# Designing a nanobody against intraflagellar transport protein 81

The target, a Strongyloidea intraflagellar transport protein 81 homolog (possibly one domain of it): MSLDSLNFIIQNLNSPPFNCNTSLIAFDLWSPTTLLQQLSDVISWITQTDNVDVTKETPDETALRLLYYLKILKFNPPTDIDDLEEWRSGLVEGAKRSVYPVLFYIFSNVEILKQRAYLAKYLVKVVPFCF

The starting nanobody: QVQLVESGGGLVQAGGSLRLSCAASRSISRFWLMGWYRQAPGKQRELVADIFSDGSTIYADSVKGRFTIARDNAKNTAYLQMNSLKPEDTAVYYCNADEPSSLFGDLWGQGTQVTVSS

Predicted structure:
Amino acid sequence: MSLDSLNFIIQNLNSPPFNCNTSLIAFDLWSPTTLLQQLSDVISWITQTDNVDVTKETPDETALRLLYYLKILKFNPPTDIDDLEEWRSGLVEGAKRSVYPVLFYIFSNVEILKQRAYLAKYLVKVVPFCF
Amino acid sequence: QVQLVESGGGLVQAGGSLRLSCAASRSISRFWLMGWYRQAPGKQRELVADIFSDGSTIYADSVKGRFTIARDNAKNTAYLQMNSLKPEDTAVYYCNADEPSSLFGDLWGQGTQVTVSS
């Protein structure tokens, strides 16, 4: 991820409602759990849902919840099966390689994604346990 | 299972119009969201327009006022009317559809080329 893209993410995380007051150096040192929690909070914000404490979920619960919303937001994961599996693993672990592209996508598309998420609340009745 | 087939692409002069069609092999009433995306060479795929099952629409800022998305459930087809075309609209245009009962995989068409000459 380019330095400009990373600065863009940080600028947005330092803005309301997140107000993280972070820097390139500090952000680089965030633990995987802290980064995953921040992604979860950004997703809750754009979808207008309550924040969820990721430390009180199993990894499978976190994965299902985040993947559901990323589908609603139309985030395009890697299409190659090996890259997709690595991407999914990194997402659950809170890895930068998986989390940073999602944050960049959301912050780049805020107004469109707010509209999609708003309409999804009334038009989509997905049962998450029908696998 | 459901297939999406785009048509209506081609070469057009700037200021001209094209109408893209996306025909579905089965009923589109199941899709909460259909949309058009485009990808120019060396660029990432971008949203052009969304249409929801209730008729609501979303447009990218670059196409507002020039493009109109519509869906016709009776014909199982979504349309993109493209007016006042510009060279920067040159791209492969993809139809996309999503149904509420599935958490896996959007449906995508094969793409249709739109080329706008100056």

The target site combines helical residues (Leu67, Lys71, Ile72, Leu84, Trp87, Ile112, Gln115, Arg116, Leu119, Ala120) with loop residues (Lys74 to Pro77, Leu123 to Lys125, Phe129). Numbering runs sequentially along each chain, without an antibody scheme.

All structures and binding effects here are computed, not measured. Each candidate edits the template, the best nanobody so far, and is compared with it.

## Candidate 1

Problem: Asp54 in CDR2 rests against the target's Leu123. Evaluate D54G: is the predicted binder better, worse or equivalent?

Solution: Far worse, and the template stays. No reliable pose emerges. Glycine removes the side chain and adds backbone freedom, either of which may unsettle CDR2.

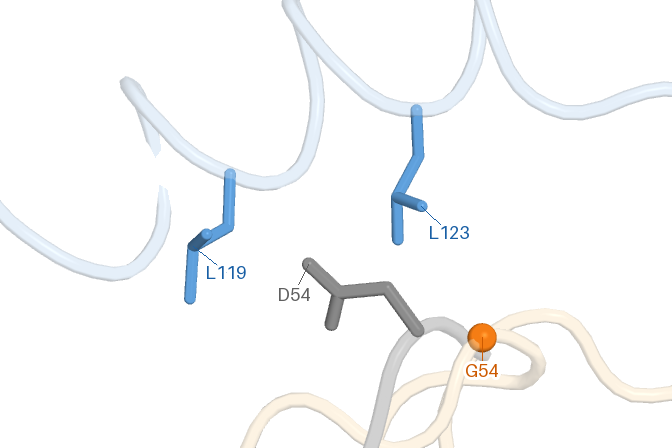
D54G near Leu119 and Leu123, with the old side chain gray, the new residue orange and target residues blue. Throughout, dashed lines are the polar contacts of just the one model drawn; a bond that most other predictions lack is treated as absent in the text.

## Candidate 2

Problem: Asn96 in CDR3 hydrogen-bonds to the target's Lys74. Is it true that N96D would leave predicted binding unaffected?

Solution: Yes, essentially, so Asn96 stays. Asp96 forms a salt bridge with the same lysine, but the cost of taking a charge out of water may cancel the added attraction.

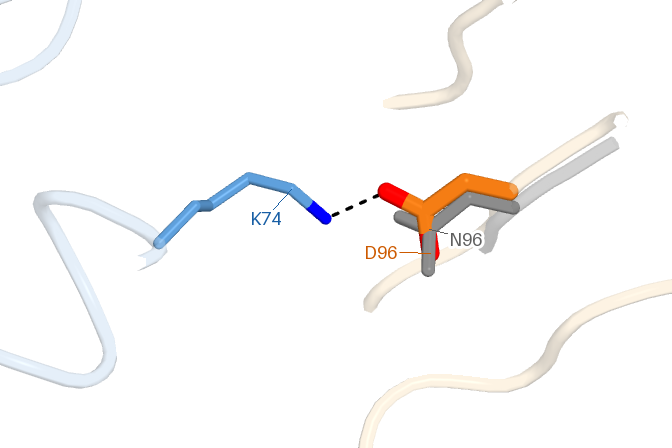
N96D beside the target's Lys74.

## Candidate 3

Problem: Trp32 in CDR1 lies against the target's Ala120, Leu123 and Val124, while Asp106 in CDR3 forms salt bridges with its Lys71 and Lys74. Compare the W32F, D106M variant with the template: which is predicted to bind more tightly?

Solution: The template, by far. The variant cannot be placed with confidence. A smaller ring or the lost charge could be responsible, and the pairing hides which.

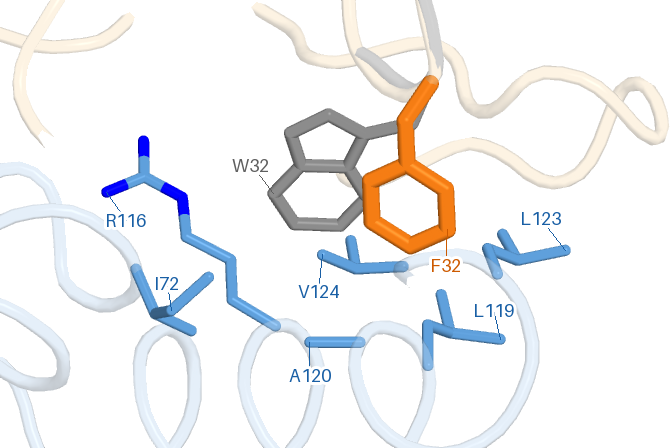
W32F laid onto the earlier pose, near the target's Ala120, Leu123 and Val124.

## Candidate 4

Problem: Asp50 in CDR2 forms a salt bridge with the target's Arg116. Say we engineer in D50Y. Is the prediction a gain, a loss or no real change?

Solution: A large loss, so Asp50 stays. The model finds no convincing pose. Tyrosine cannot balance the arginine's charge, and its ring may crowd the interface.

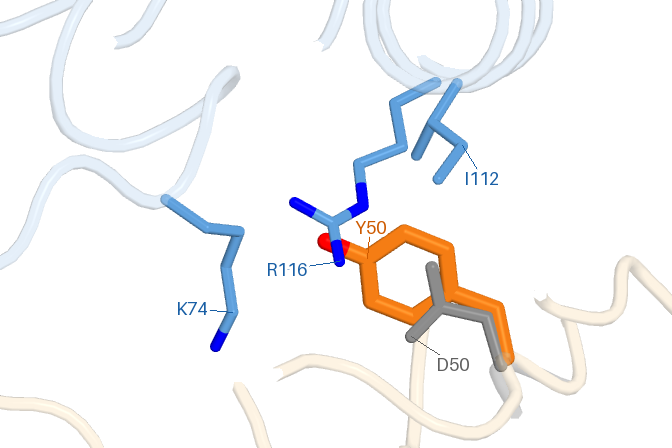
D50Y laid onto the earlier pose, with the target's Lys74, Ile112 and Arg116.

## Candidate 5

Problem: Ser56 in CDR2 grazes the target's Leu119. Evaluate S56W: better, worse or equivalent in predicted binding?

Solution: Worse, and the edit is dropped. The binding pose becomes uncertain. A nearby leucine might seem to invite a hydrophobic partner, but tryptophan is perhaps too bulky here.

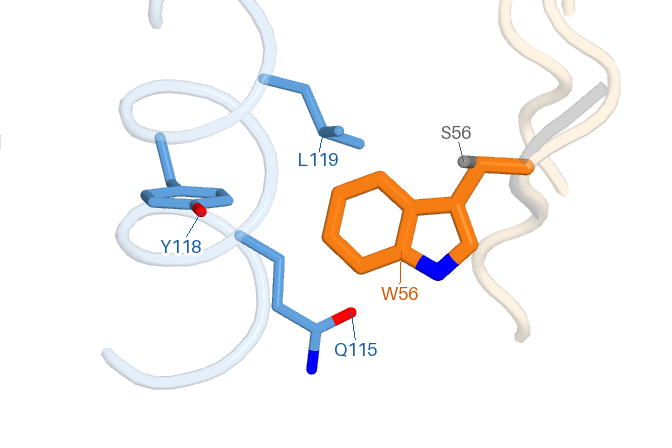
S56W laid onto the earlier pose, with the target's Gln115, Tyr118 and Leu119.

## Candidate 6

Problem: Pro100 in CDR3 sits against the target's Val124. Is it true that P100E would leave predicted binding unaffected?

Solution: No, it rises, and this becomes the template. Glu100 only brushes the target's Lys71 and the stretch from Leu123 to Val126. The nanobody's Asp98 gains a salt bridge to Lys74, its Ile58 shifts from Ile112 to Arg116 and Leu119, and its Trp32 leaves Leu123. Removing proline may let the loop settle differently, and a negative charge plausibly suits the nearby lysines.

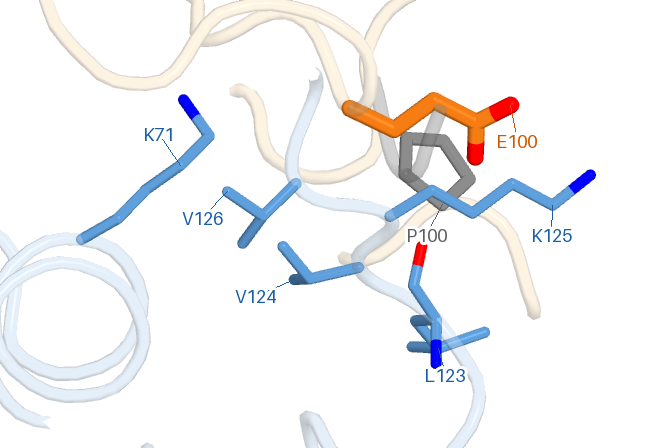
P100E with the target's Lys71 and Leu123 to Val126.

## Candidate 7

Problem: Ser56 now rests on the target's Leu119, and Leu103 in CDR3 lightly touches its Tyr68 and Lys71. Compare the S56L, L103M variant with the template: which is expected to bind more tightly?

Solution: The template, by a wide margin. The variant has no dependable pose. Extra bulk at 56 would echo candidate 5, but this pair alone cannot assign blame.

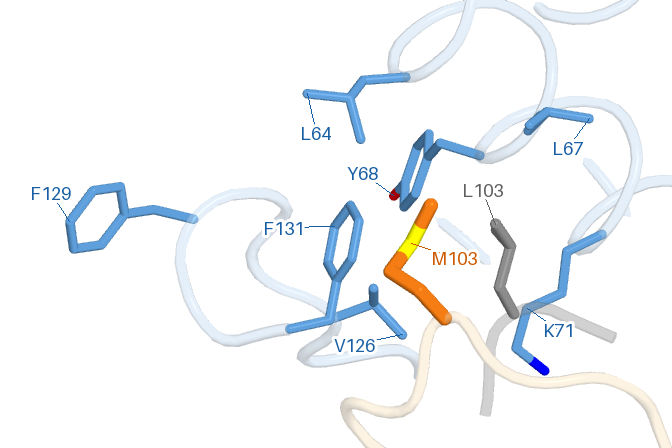
L103M near the target's Leu67, Tyr68, Lys71 and Phe129.

## Candidate 8

Problem: Asp50 forms a salt bridge with the target's Arg116, and Asp106 with its Lys74. Say we introduce D50E and D106Q. Gain, loss or no real change in computed binding?

Solution: Gain, and both edits enter the template. Glu50 keeps the Arg116 bridge, while Gln106 lies along Lys74 and hydrogen-bonds to the target's Asn76. The nanobody's Trp32 reaches Arg116, its Phe104 meets Leu84 and its framework Tyr37 hydrogen-bonds to Lys74, although Asp98 loses its bridge to that lysine. Longer side chains may allow a better fit, but neither edit can be credited alone.

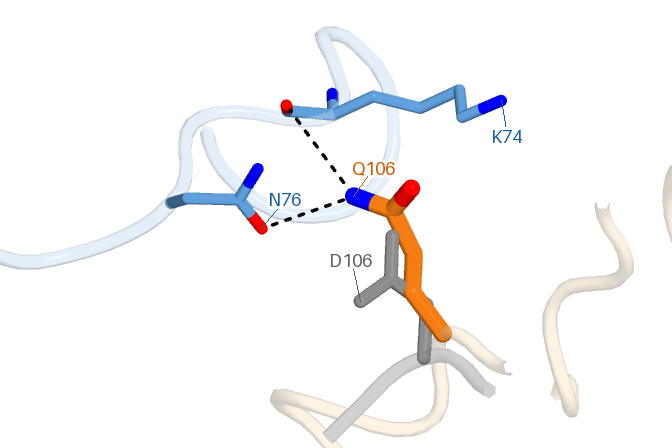
D106Q with the target's Lys74 and Asn76.

## Candidate 9

Problem: Leu33 in CDR1 nestles against the target's Lys74 and Arg116. Evaluate L33W: is the modelled binder better, worse or equivalent?

Solution: Far worse, so Leu33 stays. No trustworthy pose is found. Leucine can lie along the hydrocarbon stems of lysine and arginine, where an indole ring probably lacks room.

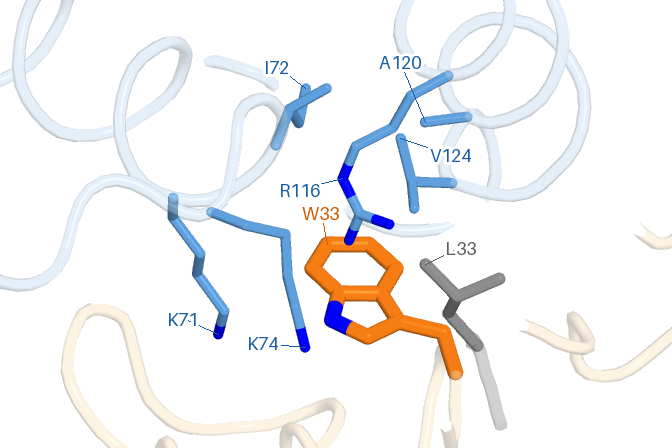
L33W among target residues including Lys74 and Arg116.

## Candidate 10

Problem: Leu103 now contacts the target's Leu67. Is it true that L103M alone would leave predicted binding unaffected?

Solution: Yes, essentially, and Leu103 stays. Met103 keeps Leu67 and also reaches the target's Lys71, Val126 and Phe129, perhaps paying for that reach with lost flexibility. This casts suspicion on S56L in candidate 7, although the template has since changed.

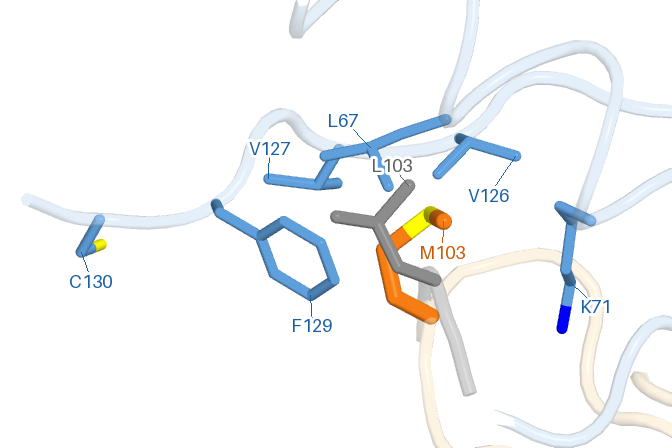
L103M with the target's Leu67, Lys71, Val126 and Phe129.

## Candidate 11

Problem: Trp32 covers the target's Ile72, Arg116, Ala120 and Val124, and Asn96 hydrogen-bonds to its Lys74. Compare the W32V, N96Q variant with the template: which is predicted to bind more tightly?

Solution: The template, by far. The variant's placement is unreliable. Valine may cover too little of the patch, or glutamine may overshoot the lysine; the two effects are not separated.

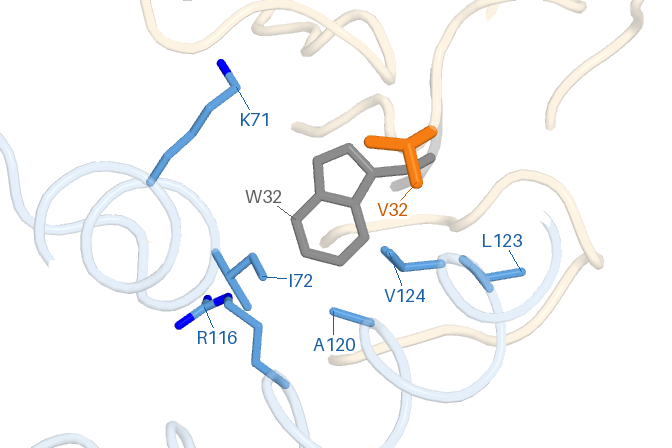
W32V facing the target's Ile72, Arg116, Ala120 and Val124.

## Candidate 12

Problem: Trp32 still spans that patch on the target. Say we make W32Y. Is a gain, a loss or no real change expected?

Solution: No real change, so Trp32 stays. Tyr32 contacts the target's Ala120, Leu123 and Val124. The nanobody's Glu100 gains packing and a backbone hydrogen bond with Lys125, and its Gln106 gains a hydrogen bond to Lys74 as Tyr37 loses one. Its Leu33 leaves Arg116. Another large aromatic seems able to serve, with gains and losses balancing.

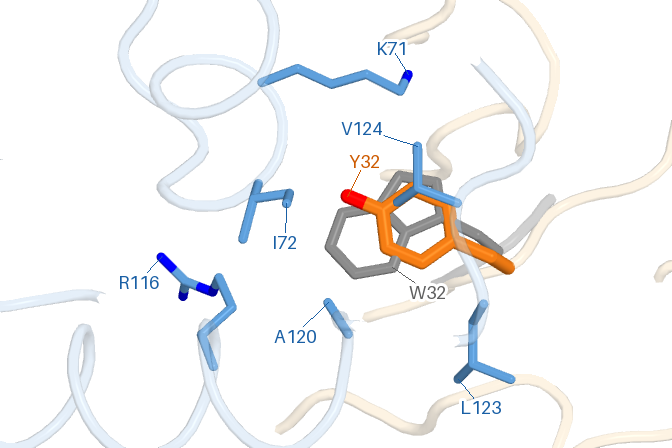
W32Y near the target's Ala120, Leu123 and Val124.

## Candidate 13

Problem: Ser102 in CDR3 makes a backbone hydrogen bond to the target's Lys71. Evaluate S102K: better, worse or equivalent in predicted binding?

Solution: Better, and it becomes the template. Lys102 keeps the backbone bond, while the nanobody's Gln106 loses its bond to Asn76. These contacts do not explain the improvement.

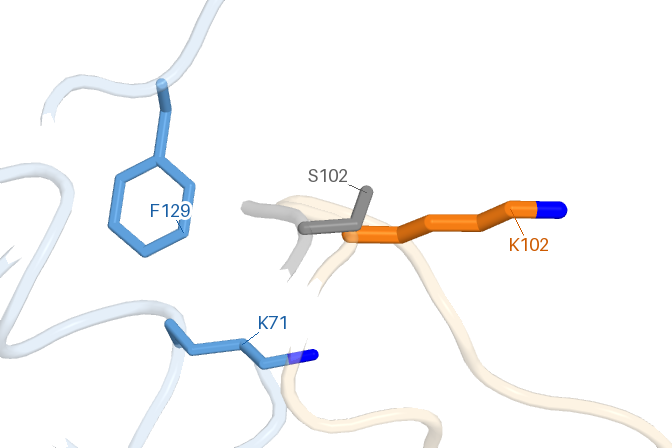
S102K with the target's Lys71 and Phe129.

## Candidate 14

Problem: Trp32 covers its usual patch, and Phe52 in CDR2 presses on the target's Arg116, Leu119, Ala120 and Leu123. Is it true that W32L with F52L would leave predicted binding unaffected?

Solution: No, it drops sharply, and the template stands. No credible pose remains. Leucines are hydrophobic but probably cannot replace the broad faces of both rings, though each edit's share is unknown.

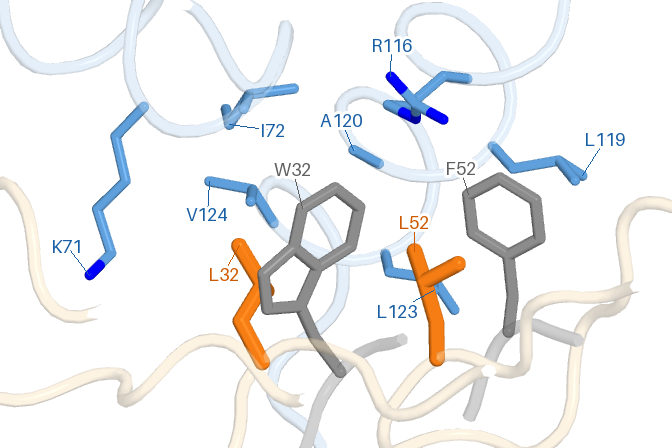
F52L and W32L with target residues including Ile72, Arg116, Leu119 and Leu123.

## Candidate 15

Problem: Phe52 has those same target neighbors. Compare the F52Y variant with the template: which is expected to bind more tightly?

Solution: The template does. Tyr52 keeps Leu119 and Leu123 but loses Arg116 and Ala120. The nanobody's Trp32 and Leu33 also leave Arg116, with Trp32 gaining Leu123. The added hydroxyl may displace the ring and disturb the packing around the arginine.

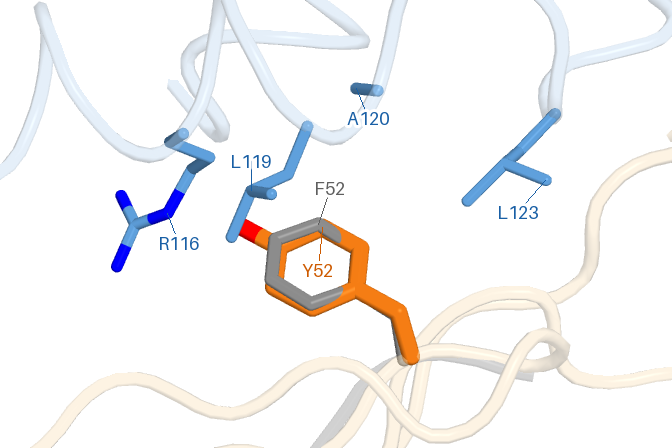
F52Y with the target's Arg116, Leu119, Ala120 and Leu123.

## Candidate 16

Problem: Ser101 in CDR3 has no lasting contact with the target. Say we introduce S101G. Gain, loss or no real change in modelled binding?

Solution: Loss, so Ser101 stays. Gly101 skims the target's Val127 and Pro128. The nanobody's Gln106 regains its bond to Asn76, but its Phe104 loses contact with Trp87. Glycine may loosen the loop that positions Phe104.

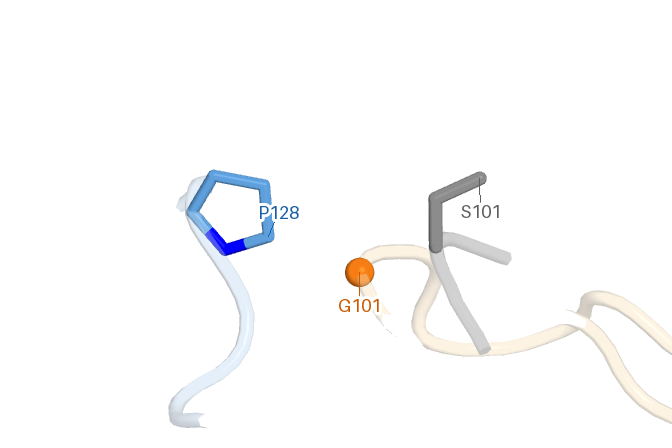
S101G near the target's Pro128.

## Candidate 17

Problem: Asp98 in CDR3 forms a salt bridge with the target's Lys71. Evaluate D98G: is the predicted binder better, worse or equivalent?

Solution: Worse, and Asp98 is retained. Gly98 makes no stable contact. The nanobody's Trp32 and Leu33 leave Arg116, Trp32 meets Lys74, Phe104 moves from Leu84 to Leu67, and Glu100 gains a backbone hydrogen bond to Lys71. The salt bridge likely helps hold the interface in register.

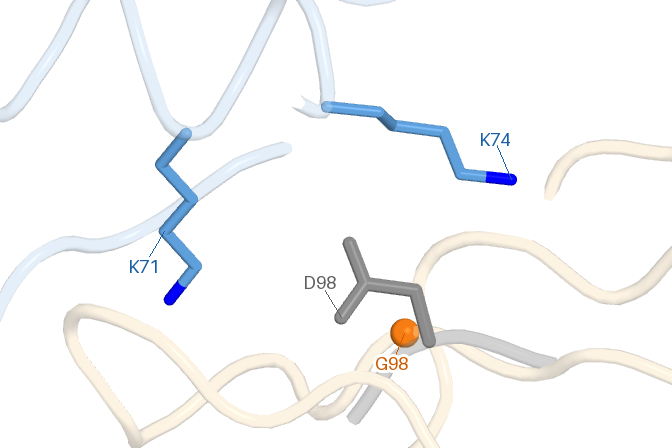
D98G with the target's Lys71 and Lys74.

## Candidate 18

Problem: Ser56 rests on the target's Leu119, and Glu100 brushes its Lys71 and Leu123 to Lys125. Is it true that S56W with E100L would leave predicted binding unaffected?

Solution: No, it falls steeply, and neither edit is kept. Trp56 still contacts Leu119, Leu100 lies against the target's Val127 and Phe129, and the nanobody's Gln106 bonds to Asn76 again. S56W was unfavorable on an earlier template, and losing a negative charge near lysines may add to the cost.

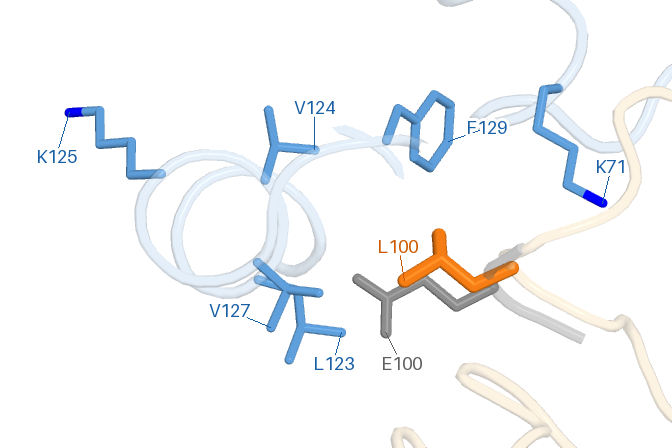
E100L with the target's Lys71, Lys125, Val127 and Phe129.

## The best design

Candidate 13, carrying D50E, P100E, S102K and D106Q, is the best overall. It is predicted to bind far better than the starting nanobody, with moderate confidence in the modelled interface.

Its sequence: QVQLVESGGGLVQAGGSLRLSCAASRSISRFWLMGWYRQAPGKQRELVAEIFSDGSTIYADSVKGRFTIARDNAKNTAYLQMNSLKPEDTAVYYCNADEESKLFGQLWGQGTQVTVSS

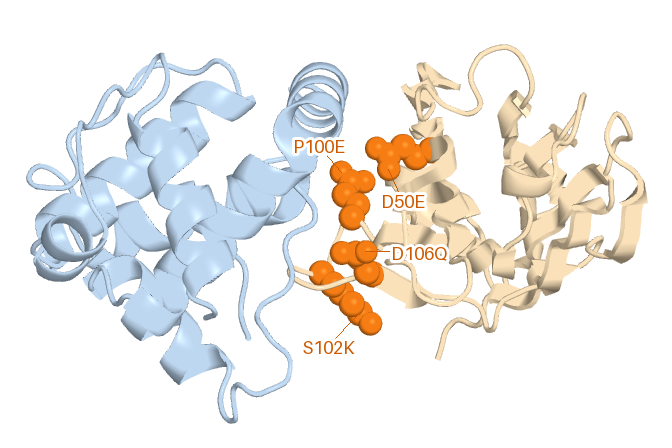
The final complex, with the target pale blue, the nanobody pale orange and side chains that differ from the start as orange spheres.

## What this target wants

The predictions favor aromatic cover for the target's hydrophobic patch around Ile72, Leu119, Ala120, Leu123 and Val124: tryptophan or tyrosine at nanobody position 32, and phenylalanine at 52. Leucine or methionine at 103 suits the target's Leu67 and Phe129, while the nanobody's Phe104 lies against Pro77, Leu84 and Trp87.

They also favor acidic or polar partners for the target's basic residues: an acid at 50 for Arg116, aspartate at 98 for Lys71, and asparagine or aspartate at 96 for Lys74. Gln106, which arrives together with Glu50, also engages Lys74. Glutamate is preferred to proline at 100, and lysine to serine at 102, the latter for unclear reasons.

The predictions argue against bulky replacements at nanobody positions 33, 50 and 56, tyrosine at 52, and glycine at 54, 98 or 101. Small aliphatic residues at 32 also look risky, though they appear only alongside other edits.